# Shaping a nanobody against a stress responsive alpha-beta barrel protein

The target was the stress responsive alpha-beta barrel domain-containing protein from Microbacteriaceae.

Target sequence: MTIRHVVAWKLNAVDSVQHAEHREQIAKALLDLLPLIPEIESMSVGKNSLFPKDNFDLVLIADYPDVEALNTYIEHPEHRRVAGFIRSLVRERACVDFEL

Starting nanobody, numbered sequentially along the chain: EVQLVESGGGLVQPGGSLRLSCAASGFTFKYDEMSWVRQAPGKGLEWIGRIWNDGDTNYNPSLKSLVTISRDNSKNTLYLQMNSLRAEDTATYYCARVSYRGMWSNDPGIDGLDYWGQGTTVTVSS

Structure prediction before any mutation:
Amino acid sequence: MTIRHVVAWKLNAVDSVQHAEHREQIAKALLDLLPLIPEIESMSVGKNSLFPKDNFDLVLIADYPDVEALNTYIEHPEHRRVAGFIRSLVRERACVDFEL
Amino acid sequence: EVQLVESGGGLVQPGGSLRLSCAASGFTFKYDEMSWVRQAPGKGLEWIGRIWNDGDTNYNPSLKSLVTISRDNSKNTLYLQMNSLRAEDTATYYCARVSYRGMWSNDPGIDGLDYWGQGTTVTVSS
């Protein structure tokens, strides 16, 4: 049963140039996991383009073949490194995992 | 298999100092946040603090002046330095790994810890 993993973040940067830079760095760090973690079936990163005062700033949408694959991704050393990096740059996170 | 092994406990006199160690294996220690927790005899668990993978720390406000958490990522080892120890600091001290979900909490507490060591006992007595 394919699992869709959806994560949204609100960045902590207050400066608009730094905010844009951090958002690009996060997106790159996430997408660079694709060649390193075979359990990822698909991954896309969306940057918020509307209603910045109301909306979160960035979204990850990724698919995994089952819960075991998602857990392997979560525990993967490269993912844990990227998660720690992201945590340093964000002030809010929301996550939904669901079956397709 | 994730393993956490505490050491360095023992008998110490009031006012003394002690450094506890926690040897980690079975995961990539340098990428994970870690925590210390203690349990005095007959009492509940008391969260001491956490340390991020980069060395930044956050402490239980009531214990902040008594403790320092540090880590050596090259040795896969977590440390707890305790100073000016008092009889009420007598407890079993545990190291624990912050869960993936716990890392996103501003106040992770006990509930944000997924793997625990067996503990090392510190006794503060004359």

All structures and binding effects were predicted by computer rather than measured.

## The loops facing the target's helices

The first trial combined W52E, V98Q and Y100V. Given these edits, binding was expected to be weaker than in the starting design. The binder's Trp52 had rested against target Arg87, and its Val98 had grazed target Arg80. Its Tyr100 had lain against the target's Ile74, His79, Ala83 and Arg93, hydrogen bonding to the last. The variant had no reliable bound position. Removing two aromatic rings probably cost packing, but no single edit could be blamed, and the starting design was retained.

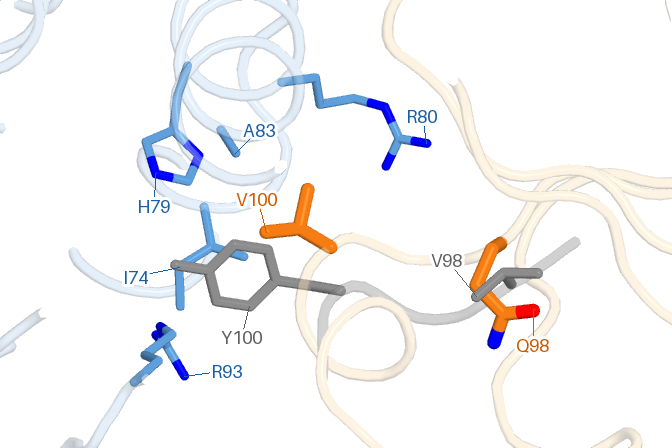
Y100V and V98Q, with old side chains in gray, new ones in orange, and target Ile74, His79, Arg80, Ala83 and Arg93 in blue. Only one of the repeated predictions is pictured each time, with dashes for its possible hydrogen bonds; the text follows the consensus of the predictions, so the two can differ.

N53D, in CDR2, kept predicted binding steady. The binder's Asn53 had only brushed target Gly84, and the aspartate made no lasting contact, so there seemed little to lose. The edit was not kept.

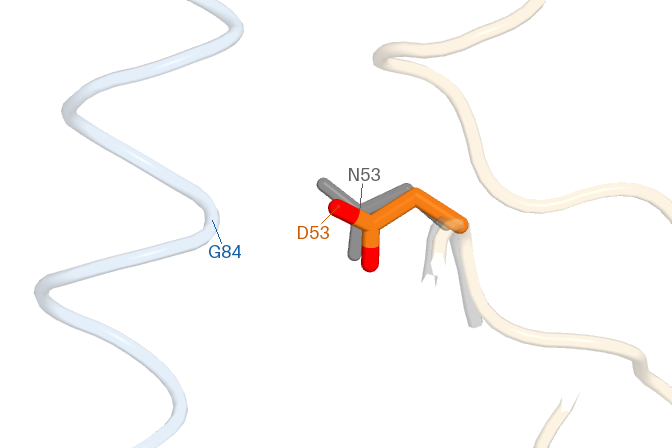
N53D beside target Gly84.

The Y31M variant, in CDR1, was predicted to be far less able to bind. The binder's Tyr31 had covered target Pro77, Arg80 and Arg81, whereas the methionine variant could not be placed with confidence. A flexible chain was perhaps a poor substitute for a flat ring in this version of the loop.

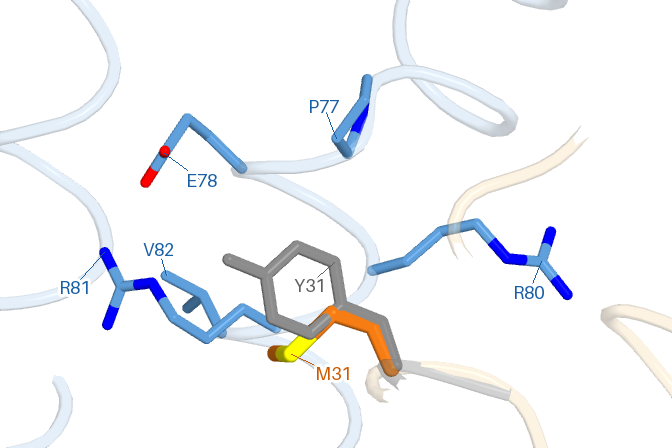
Y31M laid onto the earlier pose, with target Pro77, Arg80 and Arg81.

With M103V, in CDR3, the binder was expected to bind less avidly. Its Met103 had touched target Ala83 and Arg87, with a backbone hydrogen bond to the latter. Valine left the binding geometry uncertain, possibly because its short, branched side chain could not reach the same surface.

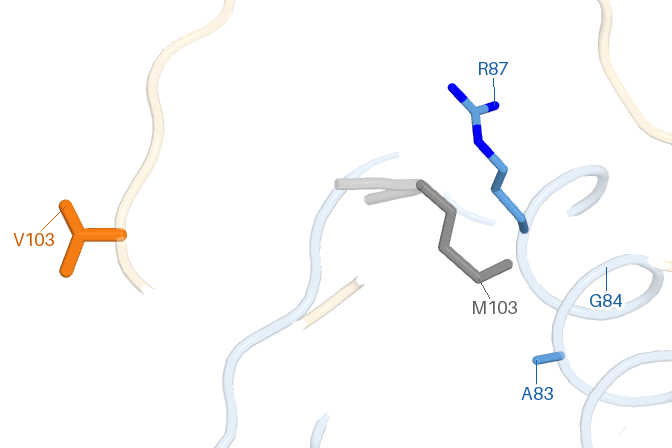
M103V laid onto the earlier pose, with target Ala83, Gly84 and Arg87.

The W52F variant was modelled as associating about as readily as the best design so far. Phenylalanine only skimmed target Arg87, where tryptophan had packed, and the binder's Tyr31 lost contact with target Arg80. The smaller ring was apparently tolerated, but it was not adopted.

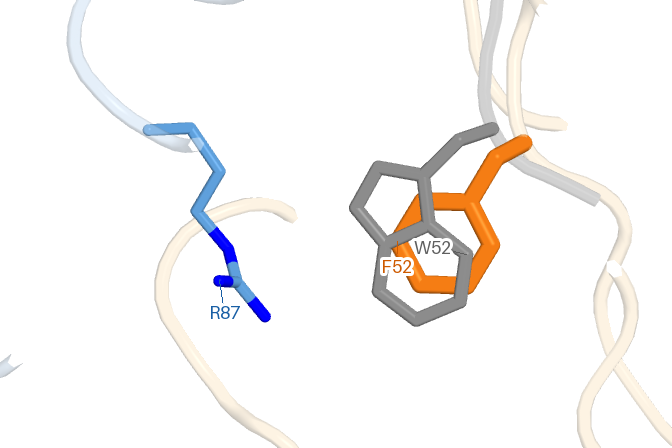
W52F beside target Arg87.

Introducing T28E into CDR1 left predicted affinity about the same. Both threonine and glutamate lay at the fringe of the interface, scarcely reaching target Pro77. The binder's Tyr31 lost its packing against target Pro77 and Arg80 at no evident cost. The threonine was retained.

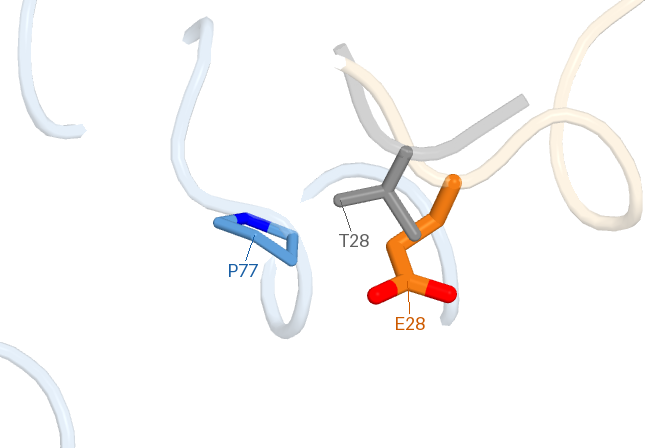
T28E beside target Pro77.

Given D32Y, binding was expected to be essentially unaltered. The binder's Asp32 had packed against target Arg80 and formed a salt bridge with it, while tyrosine kept only the packing. The binder's Arg97 also ceased to lie near that arginine's positive charge, so reduced repulsion may have offset the lost bridge. The edit was set aside.

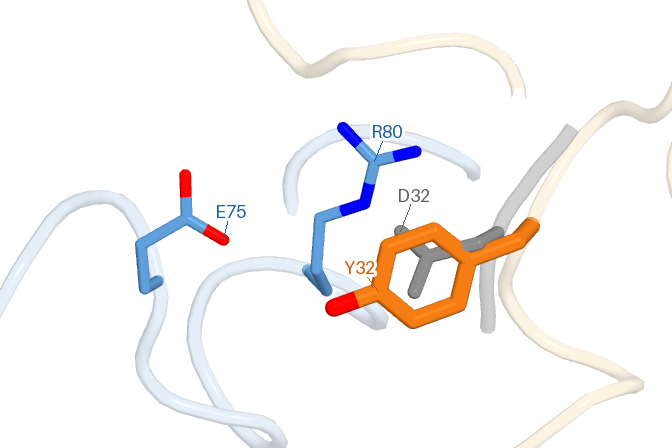
D32Y with target Glu75 and Arg80.

In the next trial, V98D lowered predicted binding. The binder's Val98 had made only glancing contact with target Arg80, and no dependable complex emerged with aspartate. So small a contact did not explain the loss, although a charge in place of a hydrophobic group might have disturbed the base of CDR3.

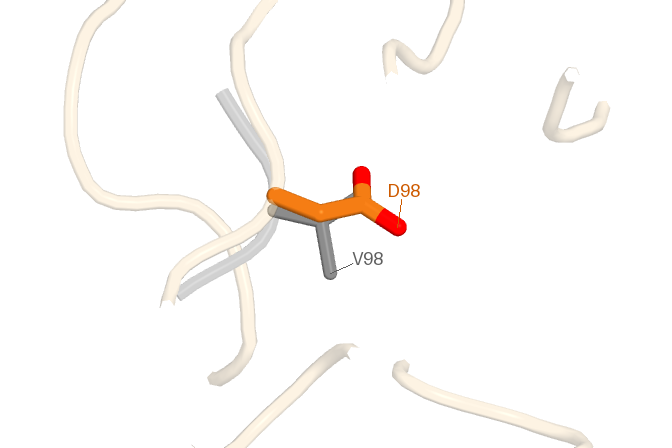
V98D, with no target residue close enough to be drawn.

The M103Q variant was computed to be less able to bind. Methionine's contacts with target Ala83 and Arg87 gave way to an uncertain arrangement. Glutamine offered similar length but was polar, while valine had been nonpolar but short, suggesting that this position needed both reach and hydrophobicity. The starting sequence remained the best design so far.

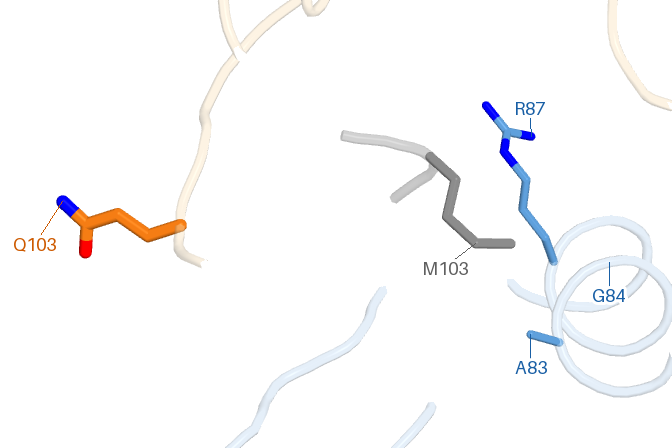
M103Q laid onto the earlier pose, with target Ala83, Gly84 and Arg87.

## The surface from target Ile74 to Arg87

With Y31D, D32G and Y100V together, the binder was predicted to bind more avidly, and all three edits were carried forward. In CDR1, Asp31 only grazed target Arg80 and Arg81, where tyrosine had packed, and Gly32 gave up the salt bridge to target Arg80. In CDR3, Val100 kept contact with target Ile74 but exchanged the target's His79, Ala83 and Arg93 for Glu75 and Arg80, adding a backbone hydrogen bond to Glu75.

Neighboring contacts shifted too. The binder's Asp114 now formed a salt bridge with target Arg80, and its Arg101 hydrogen bonded to target Asn71. Its Arg97 packed against target Arg80 but lost a salt bridge to target Glu75, and its Arg50 no longer lay near the like charge of target Arg87. The loops seemed to have settled differently. Y100V had also appeared in the unfavorable first trial, so the gain could be assigned only to the combination.

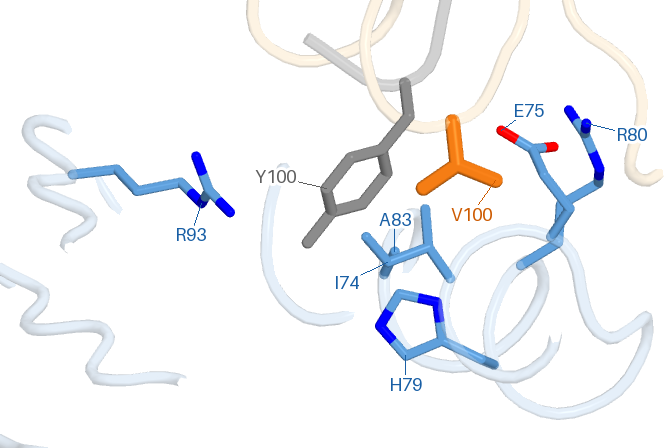
Y100V with target Ile74, Glu75, His79, Arg80, Ala83 and Arg93.

The W52Y variant was predicted to associate more readily than the best design so far, and replaced it. Tyrosine lay against target Arg87 as tryptophan had, so the contacts did not explain the gain. A ring bearing a hydroxyl may have suited the charged surroundings, although phenylalanine had been tried only in the earlier background.

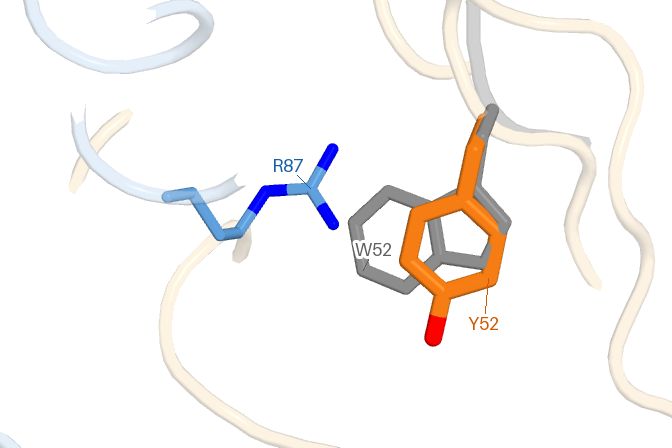
W52Y beside target Arg87.

## CDR3 against target Glu75 and Arg80

Introducing S99G greatly lowered predicted affinity. The binder's Ser99 had lightly touched target Glu75 and Arg80, and glycine reached only Arg80. Next door, the binder's Val100 lost both its packing and its backbone hydrogen bond with target Glu75. Glycine allows the backbone more freedom, so serine had probably helped hold its neighbor in place.

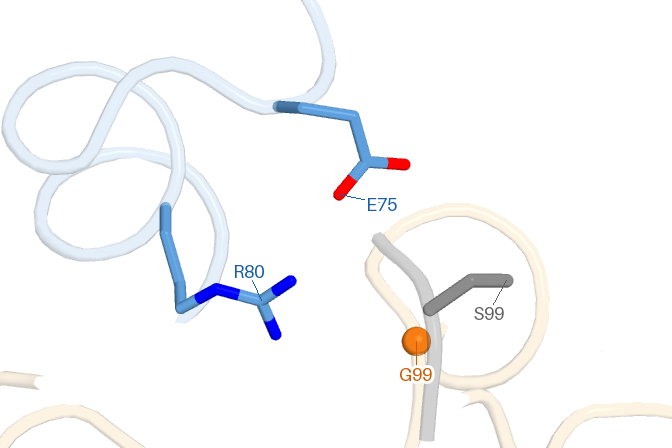
S99G with target Glu75 and Arg80.

Given V100Y, which restored the original residue, binding was expected to be sharply diminished. Valine had fitted against target Ile74, Glu75 and Arg80, whereas the tyrosine variant found no convincing placement. This reversal isolated the value of valine in the edited binder, where the larger ring may no longer have fitted.

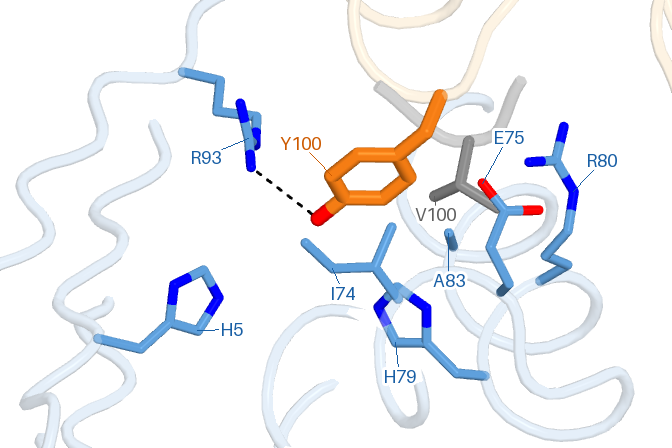
V100Y with target residues including Ile74, Glu75, Arg80 and Arg93.

At the same position, V100N lowered predicted binding by a large margin. Valine's packing and its backbone hydrogen bond to target Glu75 gave way to a poorly defined complex. Because asparagine is close to valine in size, the site appeared to require nonpolar character as well as compactness.

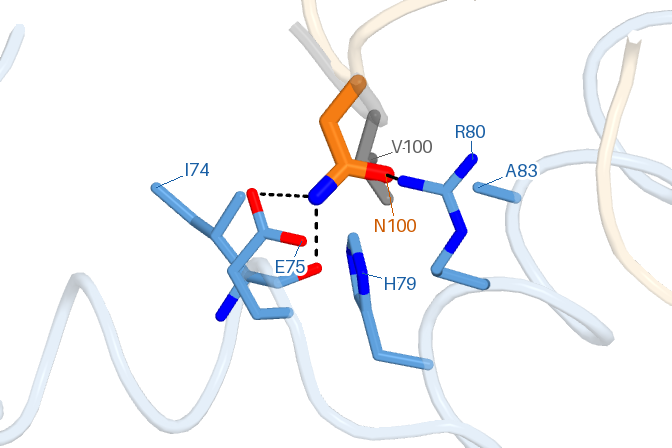
V100N with target Ile74, Glu75, His79, Arg80 and Ala83.

The variant combining R97W, V98E and D114R was predicted to be far less able to bind. All three binder residues had engaged target Arg80: Arg97 by packing, Val98 by a backbone hydrogen bond and Asp114 by a salt bridge. The new contacts could not be established. Reversing the charge at position 114 plausibly turned attraction to that arginine into repulsion, but the three effects were not separated. The best design so far was still the one that had added W52Y.

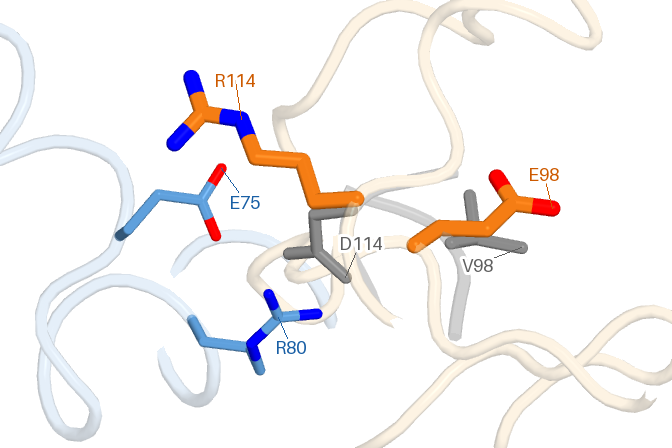
V98E and D114R laid onto the earlier pose, with target Glu75 and Arg80.

## Polar contacts at target Arg87 and Asn71

With E33D, in CDR1, the binder was expected to bind far more avidly, and the edit was kept. Both acids formed a salt bridge with target Arg87, but with aspartate that arginine also gained a hydrogen bond to the binder's Asn53 and packing from its Met103. The binder's Arg101 added a backbone hydrogen bond to target Glu75, while its Met103 and Trp104 released target Ala83 and Trp9, respectively. Shortening the acid by one methylene group may have drawn target Arg87 into a snugger fit among the loops.

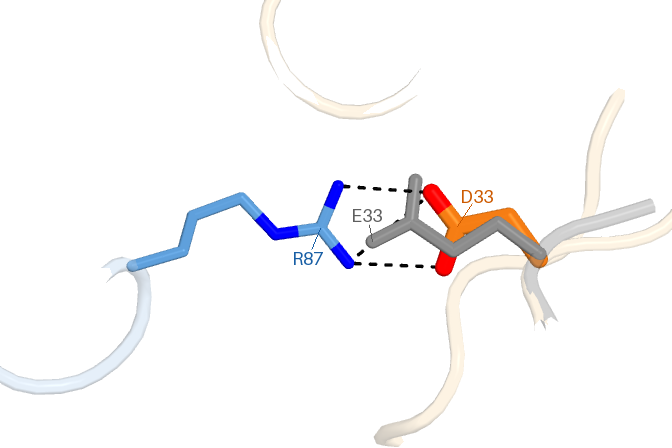
E33D beside target Arg87.

The R101Y variant was modelled as associating far less readily than the best design so far. The binder's Arg101 had hydrogen bonded to target Asn71, lain along target Ile74 and made a backbone hydrogen bond to target Glu75. Tyrosine held none of these contacts. The binder's Val100 also lost its grip on target Glu75, and its Trp104 left target Val90. Several earlier contacts returned without compensating: binder Arg97, Met103 and Trp104 met target Glu75, Ala83 and Trp9, respectively. A rigid ring apparently could not replace arginine's long, flexible chain and polar tip.

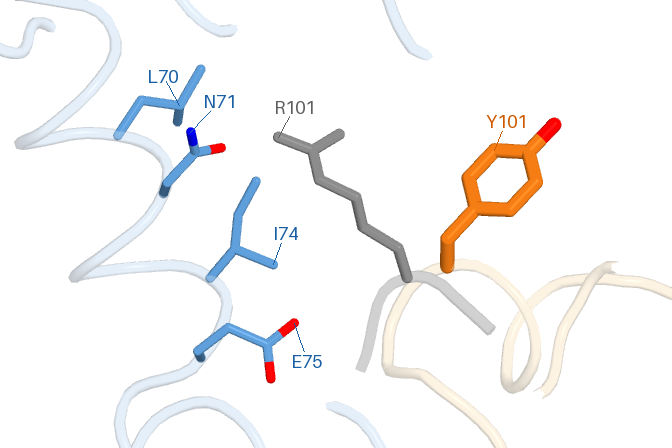
R101Y with target Leu70, Asn71, Ile74 and Glu75.

## The whole interface

The best design overall carried Y31D, D32G, E33D, W52Y and Y100V. It was predicted to bind far better than the starting nanobody, through a confidently modelled interface.

Final sequence: EVQLVESGGGLVQPGGSLRLSCAASGFTFKDGDMSWVRQAPGKGLEWIGRIYNDGDTNYNPSLKSLVTISRDNSKNTLYLQMNSLRAEDTATYYCARVSVRGMWSNDPGIDGLDYWGQGTTVTVSS

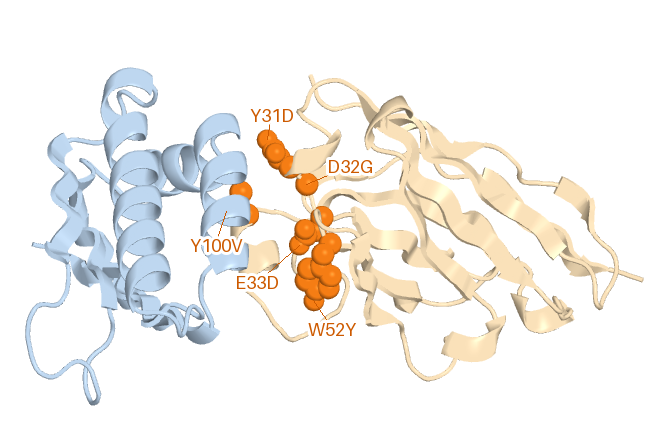
The final complex, with the target in pale blue, the binder in pale orange and side chains that differ from the start as orange spheres.

The predictions favored a binder that surrounded two target arginines. Target Arg87 was best served by a short acid at binder position 33, tyrosine at 52 and a long, nonpolar methionine at 103, supported by the binder's Asn53. The binder's Trp104, never edited, spread across target Ala83, Ile86, Arg87, Val90 and Arg93. Target Arg80 was held by the binder's Asp31, Arg97, Val98 and Asp114, although aspartate at 31 and glycine at 32 were tested only in combination with valine at 100.

Near target Asn71, Ile74 and Glu75, the predictions favored serine at binder position 99, a compact hydrophobic valine at 100 and arginine at 101. In that arrangement they argued against glycine at 99, a bulky or polar residue at 100, tyrosine at 101, and the joint replacement of the residues at 97, 98 and 114. In the starting binder, they also disfavored methionine at 31, aspartate at 98, and a shorter or more polar side chain at 103.